Side-chain replacements in a nanobody against a toxin-antitoxin translational repressor

Target, a cytotoxic translational repressor from Candidatus Kaiserbacteria: MEWTFFFSQQAEKFLAHRHLPDTFAIEPVRRAIQKLMGEVVAVDLRKTSGKWVNCYRVRTGKVRVIFSINFERYHVLIEVVDNRGSVYR

Starting nanobody (VHH): QVQLVESGGGLVQAGGSLRLSCAASGSVSSSSFMGWYRQAPGKQRDFLAVINGGGAPYYADSVKGRFTISRDNAKNTAYLQMNSLKVEDTAVYYCAAIVLDASLKTYWGQGTQVTVSS

A model of the two together, with the target as the first chain:
Amino acid sequence: MEWTFFFSQQAEKFLAHRHLPDTFAIEPVRRAIQKLMGEVVAVDLRKTSGKWVNCYRVRTGKVRVIFSINFERYHVLIEVVDNRGSVYR
Amino acid sequence: QVQLVESGGGLVQAGGSLRLSCAASGSVSSSSFMGWYRQAPGKQRDFLAVINGGGAPYYADSVKGRFTISRDNAKNTAYLQMNSLKVEDTAVYYCAAIVLDASLKTYWGQGTQVTVSS
Repeated sequence: MEWTFFFSQQAEKFLAHRHLPDTFAIEPVRRAIQKLMGEVVAVDLRKTSGKWVNCYRVRTGKVRVIFSINFERYHVLIEVVDNRGSVYR
Repeated sequence: QVQLVESGGGLVQAGGSLRLSCAASGSVSSSSFMGWYRQAPGKQRDFLAVINGGGAPYYADSVKGRFTISRDNAKNTAYLQMNSLKVEDTAVYYCAAIVLDASLKTYWGQGTQVTVSS
């Protein structure tokens, strides 16, 4: 089975509105996944709870991404992309 | 090249227990998720459990509380302890090594049969 990245509507709209490429969100998530697999990676990674149960939050610089790994469907879903210090926060 | 070998399958009465083992060998890095899936005749392959490199597990709702995944990174081996087995647990059980770096691949074992009789 081939693994793929998917983006939520929120994530797509965030990137499009700010003219940011998909790699803006994918790069932090790749580093987070490396850490989850057991590699030594300097990234602020936390497991989320509540609404985002079974998700992870990764922070690097001002970027914050919430993502999930779907082991049934072989997808990495980027749920939320945010920029800490955004004027709309 | 990654090779995965499952063991511990067999015939067990309902209510019983089995422990599956999955030994990984070959050139793959020990950095991976290790998981267990199953496939009953005429059905799709179902996810059961996965454990990350740091030993944190995640379970499908259908097996939570009955199955426990663990790993021994020194032996490059994953385990699935299955308790309170039911007839509907009858399936071929597959070990998976899931590598989500640049390769984005799942490596599969050959499978081991588990049969739960009433």

The site combines a helical patch (target R30, I33, Q34, L36, M37), the N-terminal stretch (target M1 to F5) and a region around target F71, E72 and Y74. Numbering is sequential along each chain, not Kabat or IMGT, and residues belong to the nanobody unless marked as the target's.

All structures and binding outcomes here come from computation, not experiment. Each mutant is made from and compared with the reference, the best design so far, initially the starting nanobody.

1. V50A+I98F+T106F. V50 in CDR2 rests on target F71; in CDR3, I98 contacts target W3 and F71, and T106 hydrogen-bonds to target W3. The predicted loss is large, and the mutant cannot be docked reliably. Two added rings may crowd the aromatic surface, and phenylalanine lacks threonine's hydroxyl.

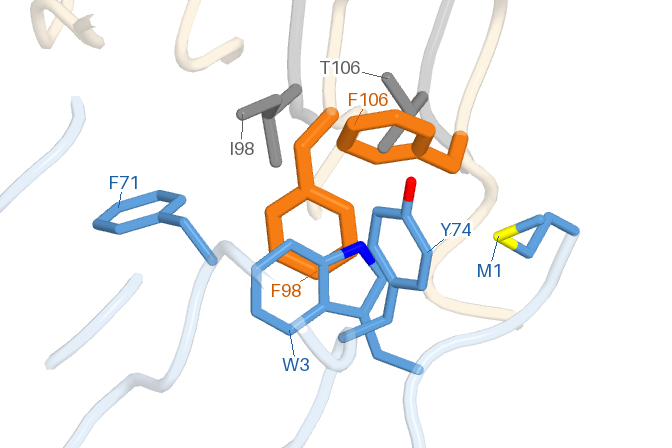
T106F and I98F near target W3, F71 and Y74, with old side chains gray, new ones orange and target residues blue. These views use one predicted model apiece and draw its polar contacts as dashes; only those that persist from model to model count as bonds in the text.

2. S31G+F33Y. In CDR1, S31 touches target E39, while F33 sits against target L36, M37, I69 and F71. This mutant scores far below the reference, with no dependable placement. Tyrosine's hydroxyl may be costly to bury among such nonpolar neighbors.

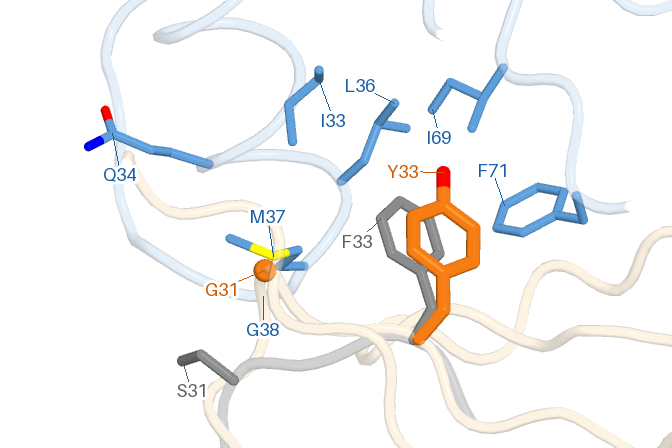
F33Y and S31G overlaid on the reference pose, near target L36, M37, I69 and F71.

3. S32G+L100R. S32 makes a backbone hydrogen bond with target M37, and L100 in CDR3 lies against target W3. The pair is predicted to be very damaging and leaves the binding mode uncertain. Arginine may be a poor substitute in a hydrophobic contact, and glycine could loosen CDR1.

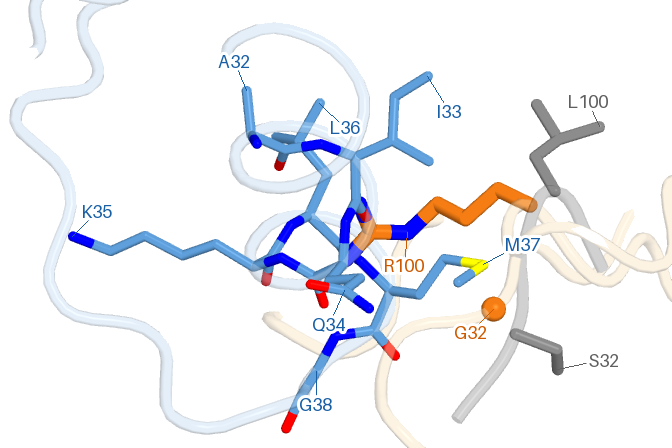
L100R and S32G overlaid on the reference pose, beside target I33, Q34 and M37.

4. S32W+I98V+T106L. S32 bonds to the target M37 backbone, I98 spans target W3 and F71, and T106 bonds to target W3. Binding is predicted to be severely impaired, and no trustworthy complex emerges. Tryptophan's bulk, valine's shorter reach and the missing hydroxyl at 106 are all possible causes.

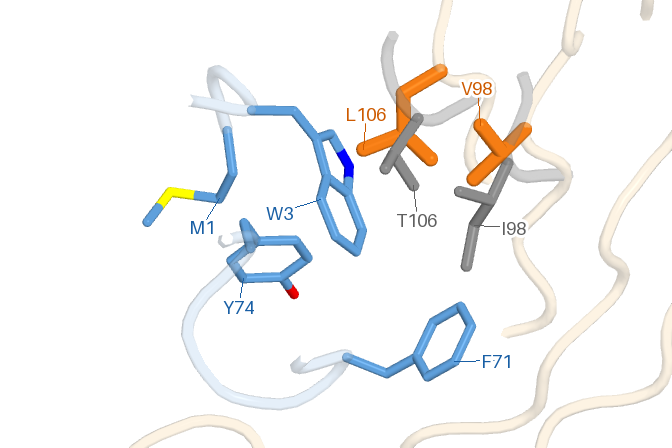
T106L and I98V overlaid on the reference pose, near target W3, F71 and Y74.

5. N52G+T106E. N52 in CDR2 only grazes target L36, while T106 has its hydrogen bond to target W3. The result is a large predicted loss, without a credible docked structure. A long, charged glutamate may fit badly where a compact threonine sat, although the glycine could also contribute.

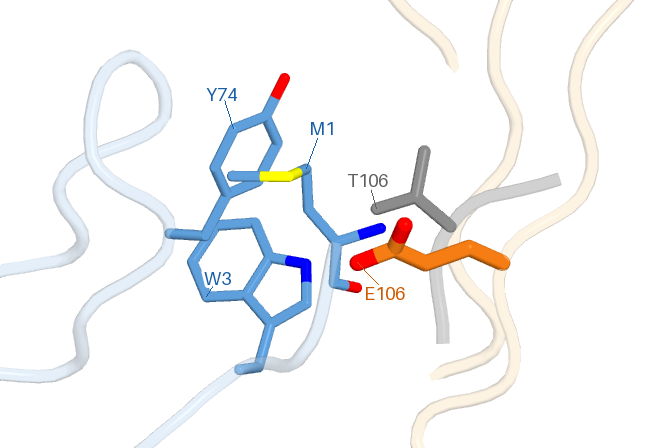
T106E overlaid on the reference pose, near target M1, W3 and Y74.

6. S31G+Y58I+A102L. S31 touches target E39; Y58 in CDR2 brushes target N54 and F71, and A102 in CDR3 brushes target R30. The mutant is predicted to improve binding and becomes the reference. G31 makes only faint contact, I58 settles against target F71, and the L102 backbone bonds to target R30. Framework Y37 gains contact with target F71, framework F47 a backbone bond to target E72, and N52 a bond to the target L36 backbone. G53 loses its bond to that residue, and L100 leaves target W3. The gain may reflect this wider reseating, so no single replacement earns the credit.

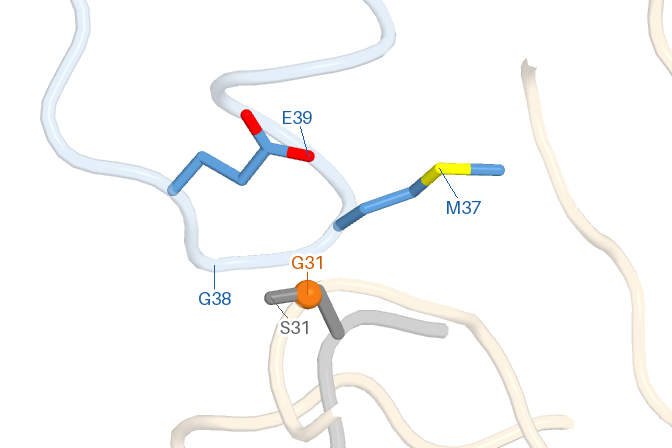
S31G beside target M37, G38 and E39.

7. L100D+D101R. L100 now lies along target R30, I33, Q34 and M37, and the D101 backbone bonds to target R30. These replacements are predicted to impair binding heavily, and the complex cannot be modelled with confidence. Aspartate probably covers the helix poorly, while the new arginine may repel target R30.

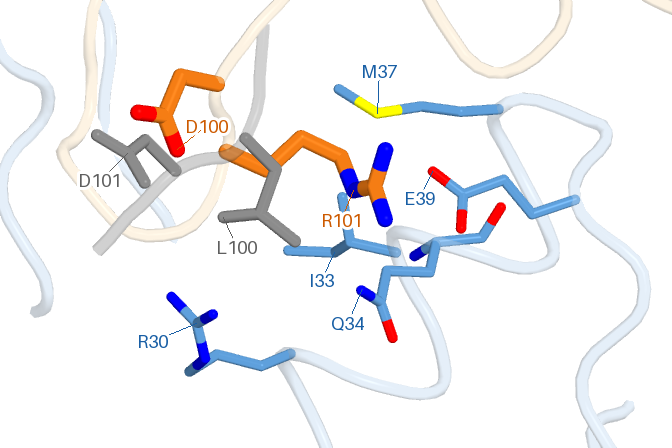
L100D and D101R overlaid on the reference pose, near target R30, I33, Q34 and M37.

8. S32A+S103R+L104Q. S32 skims target M37, and S103 skims target E2 and R30. L104 pairs its backbone with target W3 and rests its side chain on target W3 and I33. The mutant scores below the reference. A32 bonds to the target M37 backbone, but R103 finds no stable partner. Q104 keeps the backbone bond and shifts its side chain to target F5, while the F47 and N52 bonds disappear. Losing leucine's hydrophobic fit is a likely contributor.

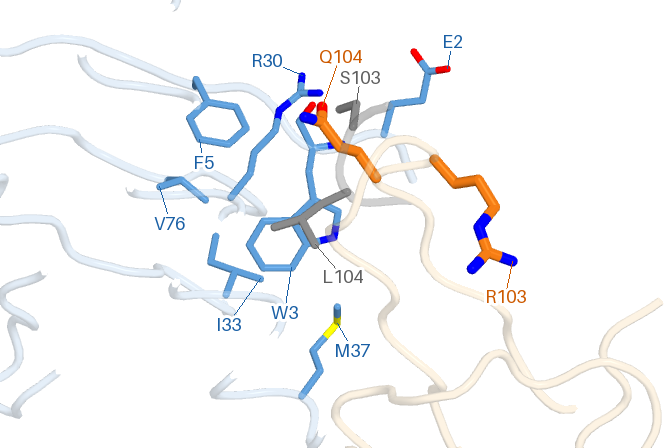
L104Q and S103R near target E2, W3, F5 and I33.

9. S30G+G53H+T106E. S30 lightly touches target M37, G53 bonds to that residue's backbone, and T106 bonds to the target M1 backbone and to target W3. A large loss is predicted, with no reliable pose to inspect. T106E is shared with mutant 5, which makes it a suspect, but histidine might also crowd the close approach at 53.

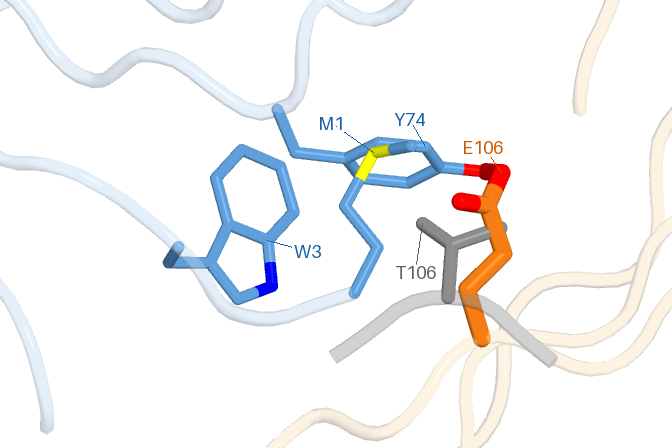
T106E near target M1, W3 and Y74.

10. F33W+N52S+I98V. F33 contacts target L36, M37 and F71; N52 bonds to the target L36 backbone and touches target M37; I98 spans target W3 and F71. The combination scores far below the reference. W33 additionally reaches target I33 and I69, but S52 loses the hydrogen bond, V98 trades target F71 for M37, and Y37 and F47 lose contacts gained in mutant 6. The larger ring may disturb the fit around target F71.

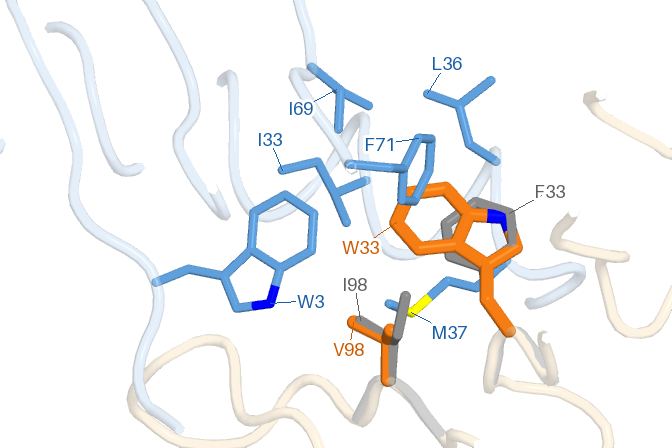
F33W and I98V among target W3, I33, L36, M37 and F71.

11. V99L+L104Y. V99 has marginal contact with target M37, and L104 sits on target W3 and I33. The pair is predicted to be strongly damaging. L99 remains marginal, while Y104 keeps target W3 and exchanges target I33 for F5 and R30. L100 slips from target R30 and Q34 toward W3, and L102 loses its bond to target R30. The ring seems to displace CDR3 from the helix.

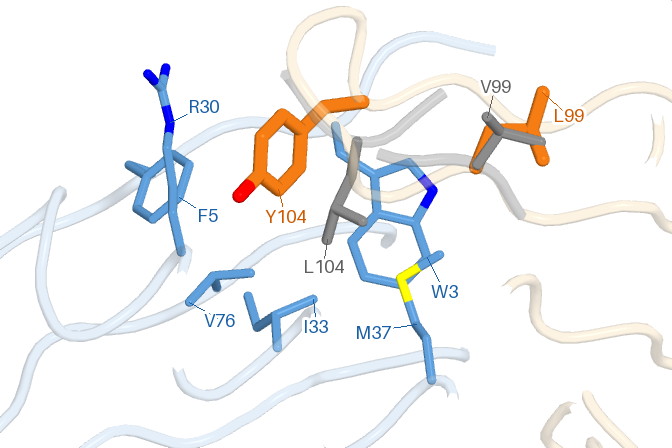
L104Y and V99L near target W3, F5, R30 and I33.

12. G31S+L100R+D101E. G31 is at the fringe of target M37 and E39, L100 covers the target helix, and the D101 backbone bonds to target R30. Predicted binding falls far below the reference. S31 regains target E39, but E101 has no lasting contact, and R100 gives up target I33 and sits close to target R30. Repulsion between the arginines plausibly compounds the lost hydrophobic contact.

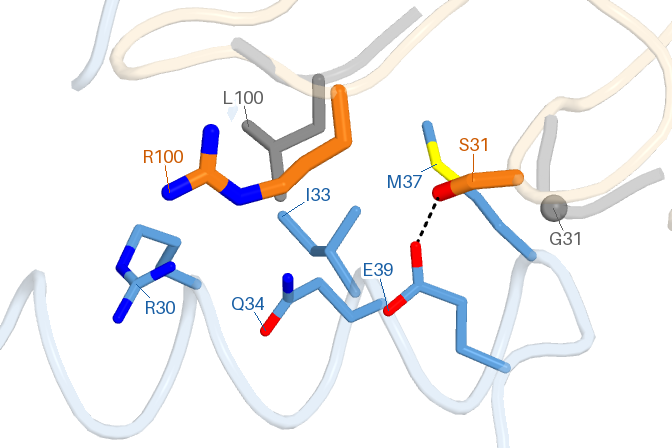
L100R and G31S near target R30, Q34, M37 and E39.

13. S30H+N52T+I58A. S30 grazes target M37, N52 bonds to the target L36 backbone, and I58 leans on target F71. The set is predicted to be tolerated, scoring about level with the reference, which is retained. The pose shifts: H30 hydrogen-bonds to target E39, T52 touches target L36 without the bond, and A58 leaves target F71. The G53 backbone bond moves from target M37 to L36. New contacts may offset those lost, so neither N52 nor I58 looks indispensable.

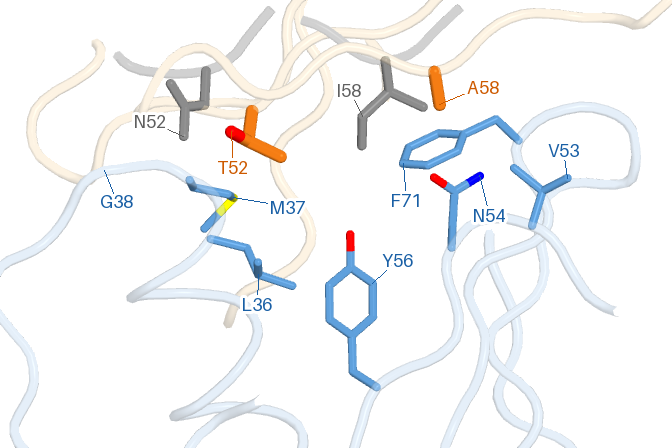
N52T and I58A near target L36, M37, N54 and F71.

14. F33Y+N52A+T106S. F33 lies against target L36, M37 and F71, N52 bonds to the target L36 backbone, and T106 bonds to target M1 and W3. Here the predicted loss is large. S106 preserves both bonds, whereas Y33 loses target L36 and A52 loses its hydrogen bond. F33Y also appears in mutant 2, so the added hydroxyl is a reasonable suspect, though it is never tested alone.

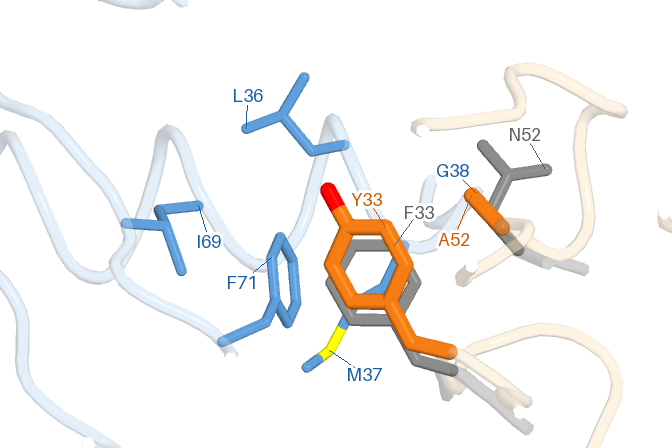
F33Y and N52A near target L36, M37 and F71.

15. D101G+S103T. D101 bonds to target R30 through its backbone, and S103 hardly reaches target E2 and R30. The pair is predicted to be advantageous and is carried forward as the new reference. G101 keeps the bond, which needs no side chain. T103 hydrogen-bonds to the target W3 backbone and nestles against target W3 and F5. Threonine's extra methyl probably helps it fit these rings, and glycine may ease the loop's turn.

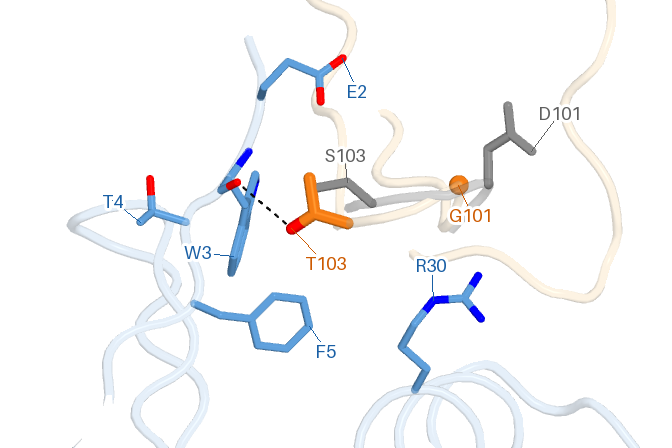
S103T and D101G near target W3, F5 and R30.

16. I58L+L102I+L104Y. I58 touches target F71, the L102 backbone bonds to target R30, and L104 rests on target W3 and I33. The mutant scores far below the reference. L58 keeps its contact, but I102 has no persistent one. Y104 again swaps target I33 for F5 and R30, and L100 again loses target R30 and Q34. The repeat of mutant 11's pattern suggests that tyrosine unseats the loop.

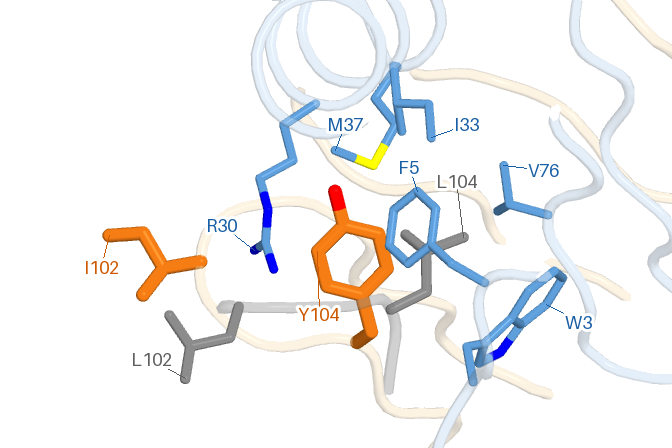
L104Y and L102I near target W3, F5, R30 and I33.

17. F33I+L104Y. F33 contacts target L36, M37 and F71, and L104 contacts target W3 and I33. Together the replacements are predicted to impair binding greatly, and no convincing pose remains. Isoleucine may underfill the space left by phenylalanine, adding to the suspected strain from Y104.

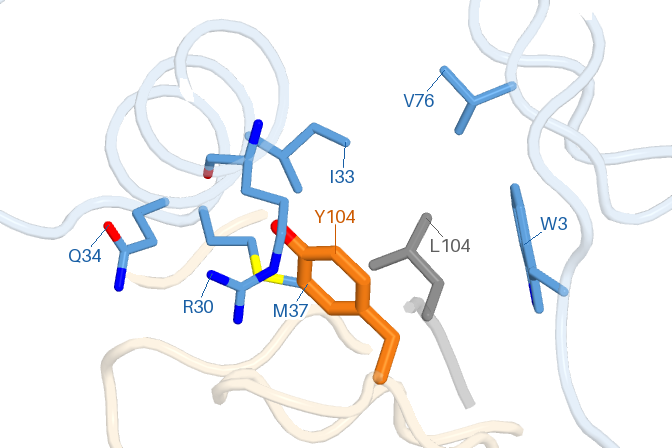
L104Y overlaid on the reference pose, near target W3, R30 and I33.

The best design is mutant 15, carrying S31G+Y58I+D101G+A102L+S103T. Its interface is modelled with confidence, and its predicted binding is far better than that of the starting nanobody.

Final sequence: QVQLVESGGGLVQAGGSLRLSCAASGSVSSGSFMGWYRQAPGKQRDFLAVINGGGAPIYADSVKGRFTISRDNAKNTAYLQMNSLKVEDTAVYYCAAIVLGLTLKTYWGQGTQVTVSS

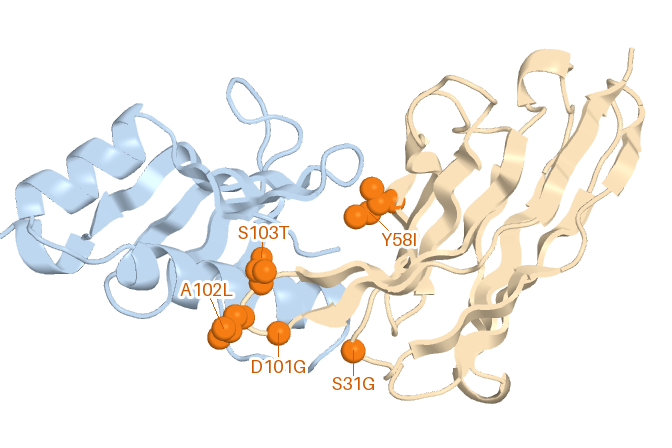
The final complex, with the target pale blue, the nanobody pale orange and side chains that differ from the start as orange spheres.

What does this target want? The predictions favor a closely fitted hydrophobic surface: phenylalanine at 33 against target L36, M37 and F71, with Y37, F47, V50, I58 and I98 also surrounding target F71. In CDR3 they favor leucine at 100 along the target helix and leucine at 104 on target W3 and I33. Backbone bonds from G101 and L102 hold target R30, while small hydroxyl-bearing threonines at 103 and 106 engage the target's N-terminal stretch. Positions 30, 52 and 58 appear to allow some variation.

The predictions argue against charge at 100, arginine near target R30, glutamate or large hydrophobes at 106, tyrosine or glutamine at 104, and tyrosine, tryptophan or isoleucine at 33. Since every mutant combines replacements, these preferences are inferences, firmest where a pattern recurs.